# Tuning a minibinder against a Nicotiana zinc-binding domain protein

The target is a reverse transcriptase zinc-binding domain-containing protein from Nicotiana.

Target sequence: MYKALQGEFQKVTWRCLVCNNKGMPKCIFILRLAIQDRLATKERLARWGLVDETLCTMCHRNNETMHHLFFDCDYSNEIWQKLLSWQGVMKRKKQWKEEVQWAEKKAAGKSAGAEIYRMVLTATVYHIWQARNSIIFQKKQVNAQSIVKTIVQEMHIRAQNCKKKKKTGYLSK

Starting binder: MRASERDQERAAEAIERFREFLIARRPGSRGPMGPDDPEAIVEQFVDFFSDLPPEALPRLRREALRLLAARA

The structures and binding changes described here are all computer predictions, not laboratory measurements.

## The hydrophobic surface around target F137

The first mutant is F21E+I23M. Binder F21, on helix 1, rests against target K42, L45, V51, I136 and F137. In the following loop, I23 touches target L50, V51 and D52 and shares a backbone hydrogen bond with L50. The pair is expected to hurt badly, so the starting design remains the running best.

E21 keeps target I136 and F137 and gains a salt bridge to K139, but loses the rest, while M23 only grazes target L50. A new charge pair is probably poor compensation for lost hydrophobic packing and a backbone hydrogen bond.

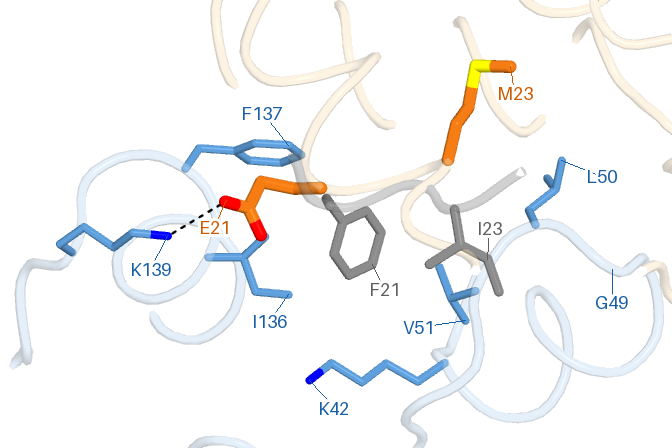
F21E+I23M near target L50, V51, F137 and K139, with old side chains in gray, new ones in orange and target residues in blue. These views use one predicted model apiece and draw its polar contacts as dashes; the text counts only contacts that most of the models share.

In F18L+A40L, the helix 1 phenylalanine being replaced touches target F137, and the helix 2 alanine just reaches target R38. This mutant is expected to help, and it becomes the running best.

L18 still meets target F137, so that contact does not require a ring, and L40 now reaches target L33. Nearby, binder G34 and P35 engage target W48 in place of binder M33. Binder D36 gains a salt bridge to target R38, while binder R26 loses one to target D52. The extra nonpolar surface at position 40 may be responsible, but neither change is tested alone.

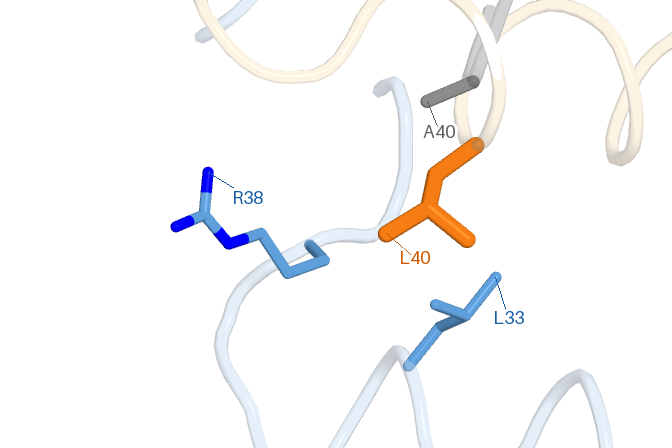
A40L beside target L33 and R38.

Next comes L22E+F49L. Loop residue L22 lightly brushes target L45, L50 and V51, and F49 on helix 2 leans on target F137. Together the changes are expected to hurt severely, and both are dropped.

Neither new side chain holds a steady contact. The binder shifts, and its F21 loses target K42, V51 and I136. A charge beside nonpolar residues, the loss of a ring, or both may unsettle the arrangement that holds F21 in place.

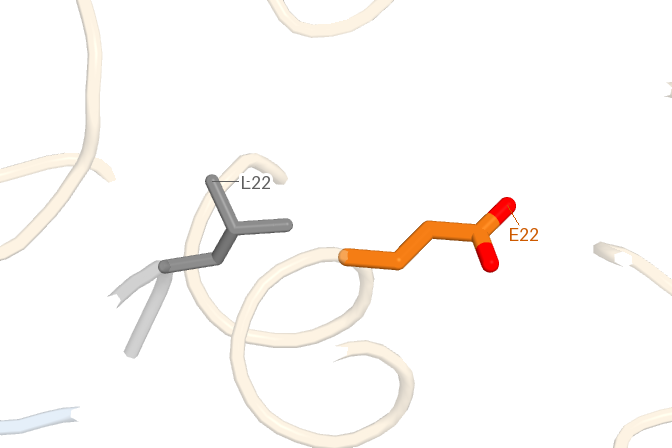
L22E, with the old binder superimposed on the new pose and no target residue near enough to draw.

F21V+Q44F alters two well-connected positions. Binder F21 spans the patch from target L45 to F137. Q44, on helix 2, lies against target L33, L39 and A40 and hydrogen-bonds to the backbone of R38 and A40. The mutant is expected to hurt greatly and is set aside.

The binder can no longer be placed reliably, so there are no new contacts to interpret. Valine is much shorter than phenylalanine, and a phenyl ring cannot make glutamine's hydrogen bonds, so either change could be to blame.

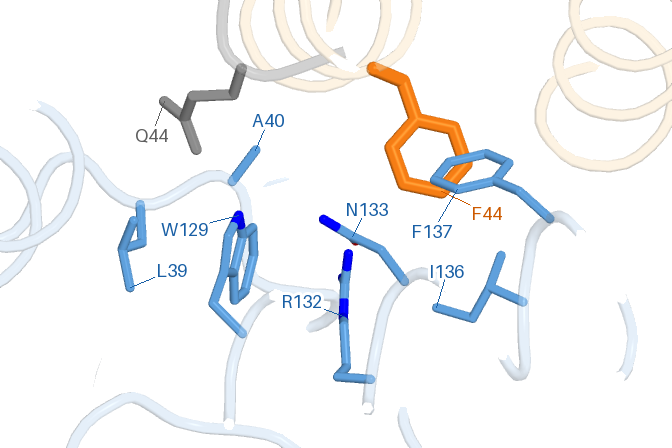
Q44F, overlaid on the earlier design's pose, among target L39, A40, W129 and N133.

F21L+R71N puts leucine in place of that same ring and replaces a helix 3 arginine that has no stable target contact. This is expected to hurt, and the running best stands.

L21 retains target V51 and F137 but not K42, L45 or I136, and N71 only skims target L50. Hydrophobicity alone seems insufficient at position 21, where leucine covers less of the patch.

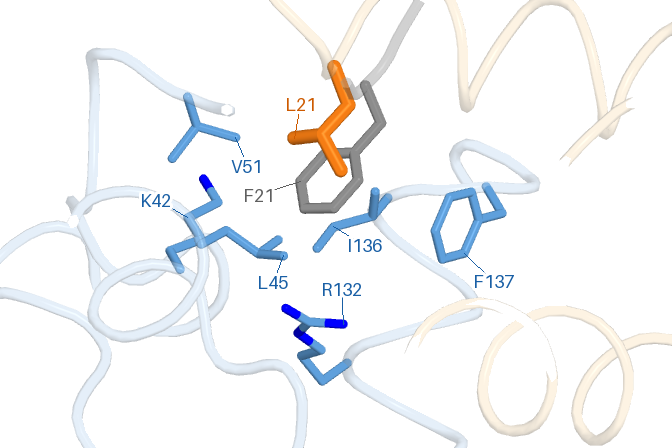
F21L amid target K42, L45, V51, I136 and F137.

## From target K26 to V51

L22Y+I41Y introduces two tyrosines. Binder L22 sits at the fringe of target L45, L50 and V51, while I41 on helix 2 contacts target A40 and W48. The combination is expected to hurt and is not kept.

Both rings find partners: Y22 presses on target L45 and L50, and Y41 touches target R38, A40, R44 and W48, with a hydrogen bond to R38. However, binder D36 and D37 lose their contacts with target R38, and binder G34 loses its hydrogen bond to target W48. The added bulk may displace interactions worth more than those it creates.

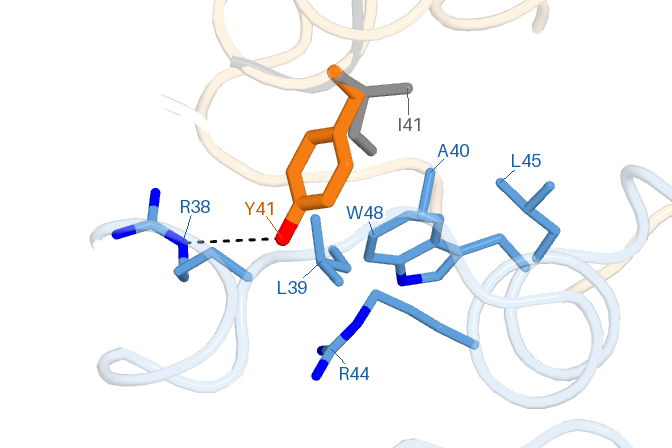
I41Y with target R38, A40, R44 and W48.

D36E+D47L changes both ends of helix 2, where D36 forms a salt bridge with target R38 and D47 has a backbone hydrogen bond to target K26. Little difference is expected, so the running best is unchanged.

E36 gives up the salt bridge and merely brushes target W48, while L47 settles against target K26 and I30. A loss and a gain may cancel, or neither may matter much.

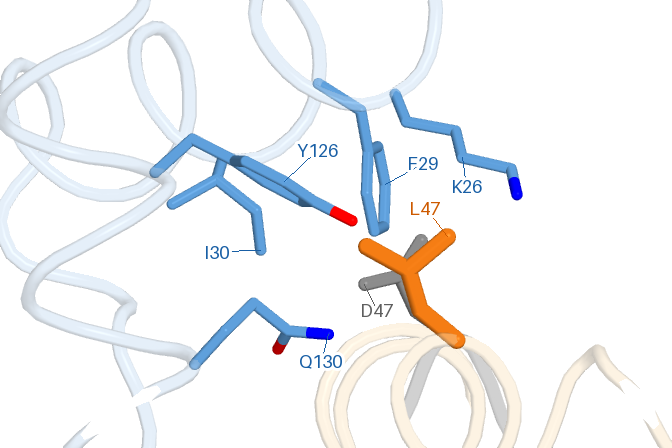
D47L near target K26, F29 and I30.

With F21W+R71W, tryptophan replaces both the ring lying between target L45 and F137 and the helix 3 arginine that lacks a steady partner. The changes are expected to hurt, and neither carries forward.

W21 touches the same target residues as F21 did, and W71 adds target L50, although the salt bridge from binder D36 to target R38 disappears. The contacts do not clearly explain the result. The larger ring may fit less comfortably, or replacing R71 may have its own cost.

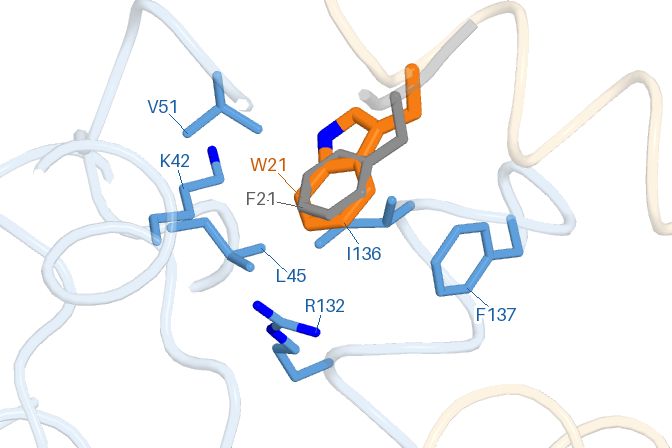
F21W surrounded by target K42, L45, V51, I136 and F137.

R30Y+G31E lies in the long loop between binder helices 1 and 2. R30 makes only glancing contact with target R47, and G31 has no lasting contact. The pair is expected to help, and it joins F18L+A40L in the running best.

Y30 lies across target R47, W48 and G49. E31 rests on target R47 and forms both a salt bridge and a backbone hydrogen bond with it. Binder M33 and D37 take over from G34 and P35 at target W48. Trading a positive charge for a negative one beside an arginine plausibly helps, as may the ring's broad surface, but the two contributions cannot be separated.

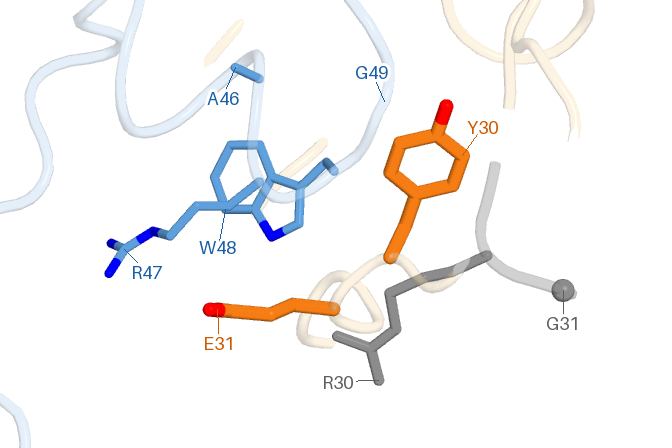
R30Y+G31E alongside target A46, R47, W48 and G49.

S29A+D47H pairs a loop serine that has no regular target contact with the helix 2 aspartate, which now touches target F29. Predicted binding stays about the same, and the mutant is not adopted.

A29 remains unengaged. H47 meets target K26, F29, I30 and Y126 and hydrogen-bonds to the K26 backbone, while binder D37 loses its salt bridge to target R44. As with leucine earlier, more contact at position 47 brings no evident benefit, which suggests a tolerant site.

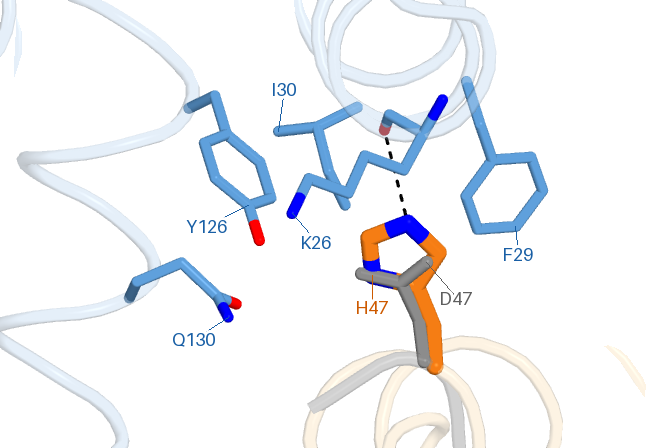
D47H among target K26, F29, I30 and Y126.

## The target helix from W129 to Q138

In R17A+F48N, the helix 1 arginine touches target F137 and K139, close to the lysine's like charge. F48, on helix 2, lies along target Q130, N133, S134, F137 and Q138. Replacing them is expected to hurt a great deal, so both stay.

Neither A17 nor N48 keeps a stable contact. The binder moves, breaking the links from its E31 to target R47 and its F49 to target F137. Any relief of charge repulsion is apparently outweighed by lost packing, with the ring a likely but unproven contributor.

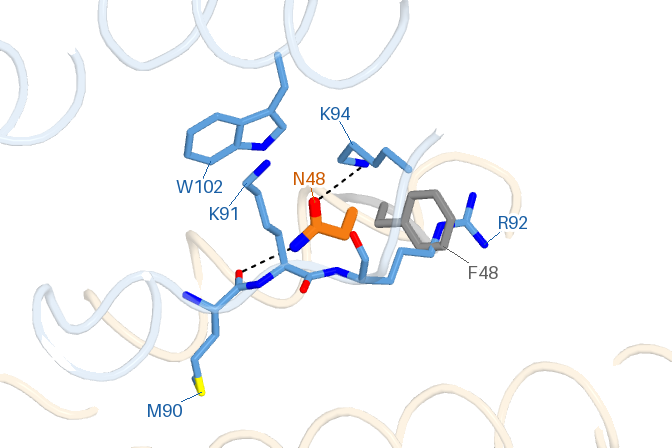
F48N, with the old binder superimposed on the new pose, near target M90, K91, R92, K94 and W102.

F21A+F45Y changes two rings that meet target F137: F45 on helix 2, and F21, which also reaches target K42, L45, V51 and I136. This mutant is expected to hurt heavily and is discarded.

A21 keeps only target F137. Y45 touches target W129, N133 and F137 and hydrogen-bonds to R132 and the A40 backbone. These additions seem unable to make up for the space left at position 21, and the new hydroxyl could itself disturb the fit.

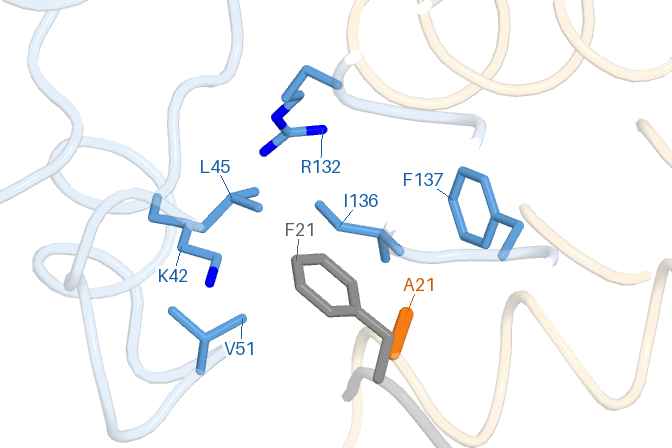
F21A facing target K42, L45, V51, I136 and F137.

## Around target R38 and L50

L40W+F49M involves a leucine that now only grazes target L33 and R38, and a phenylalanine resting on target F137. The pair is expected to hurt sharply, leaving the running best in place.

No dependable bound arrangement emerges. Tryptophan may be too large at position 40, or methionine may be a poor substitute for the ring. The earlier mutant containing F49L also fares badly, which fits a role for F49 without isolating it.

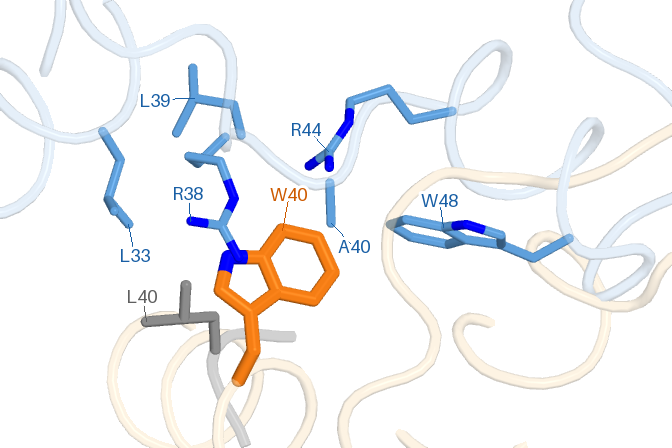
L40W, overlaid on the earlier design's pose, near target L33, R38 and W48.

D36F+L40Y places rings near the start of helix 2. Beforehand, D36 has its salt bridge to target R38, and L40 lightly touches target L33 and R38. These changes are expected to hurt substantially and are not retained.

F36 contacts target W48 and L50, while Y40 lies against target L33 and R38 and hydrogen-bonds to the arginine. Meanwhile, binder Y30 loses target G49, binder M33 loses target W48, and binder D37 loses its salt bridge to target R44. The rings probably disrupt their neighbors. Losing the D36 salt bridge is a less convincing explanation, since D36E+D47L loses it with little net effect.

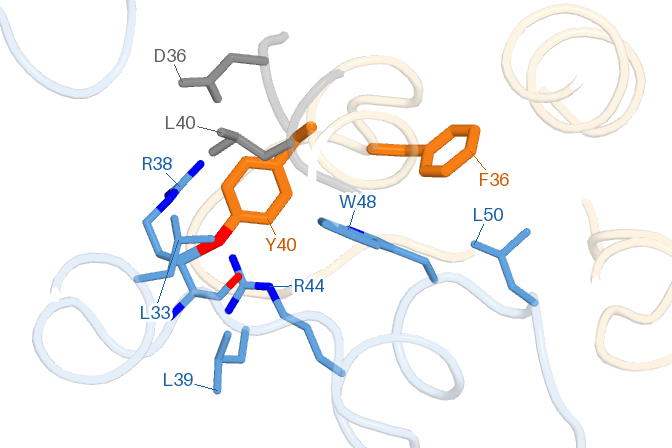
D36F+L40Y with target L33, R38, R44, W48 and L50.

F21L+R25F combines leucine at position 21 with a ring in the loop. Binder F21 covers target K42, L45, V51, I136 and F137, and R25 skims target W48 and G49. The mutant is expected to hurt badly and is left behind.

F25 finds target L50, but L21 holds only target F137. Binder R17 also loses target K139, and binder F48 loses target Q130. Leucine again appears to underfill its site, although the different partner change and running best prevent a clean comparison with F21L+R71N.

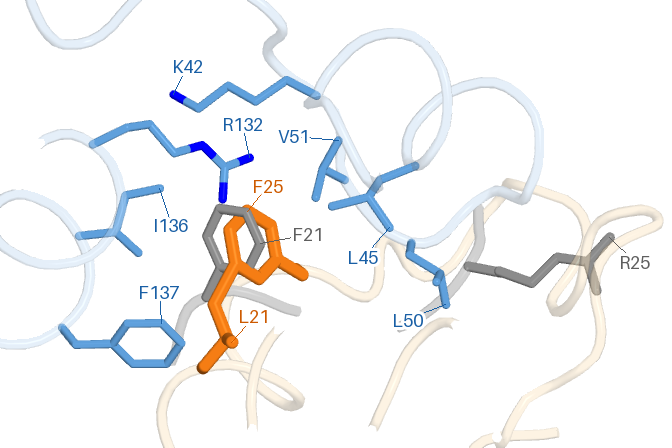
F21L+R25F near target L45, L50, V51 and F137.

## The whole interface

The best design overall is F18L+R30Y+G31E+A40L. It is predicted to bind better than the starting design, and its interface is modelled with confidence.

Final binder: MRASERDQERAAEAIERLREFLIARRPGSYEPMGPDDPELIVEQFVDFFSDLPPEALPRLRREALRLLAARA

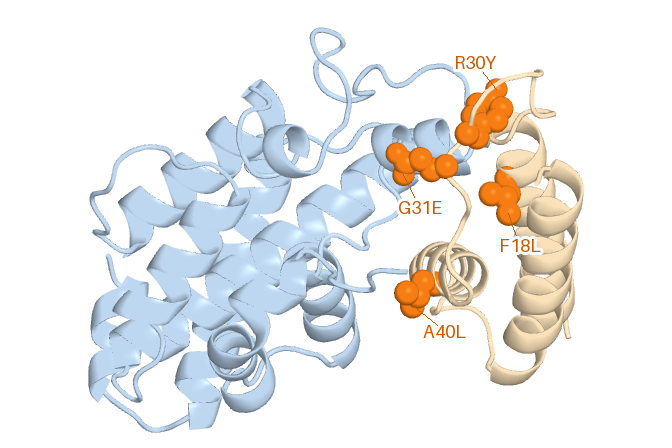
The final complex, with the target in pale blue, the binder in pale orange and the side chains changed by F18L+R30Y+G31E+A40L as orange spheres.

The predictions favor a hydrophobic cluster around target F137, built from binder L18, F21, F45, F48 and F49. Phenylalanine at position 21 has the strongest support: every mutant replacing it, whether with something smaller, larger or charged, is expected to hurt. Changes always come in pairs, however, so each preference for a single position is an inference.

Elsewhere, the favored binder has an aromatic residue at 30 and an acidic one at 31 facing target R47. It keeps a glutamine at 44 to hydrogen-bond with the target backbone, medium-sized aliphatic side chains at 40 and 41, and aspartates at 36 and 37 near target R38 and R44. Position 47 appears to accept varied chemistry.

The predictions argue against acidic residues at binder positions 21 and 22, against removing the rings at 48 and 49, and against bulky aromatics at 36, 40 and 41, where new contacts tend to come at the expense of existing ones.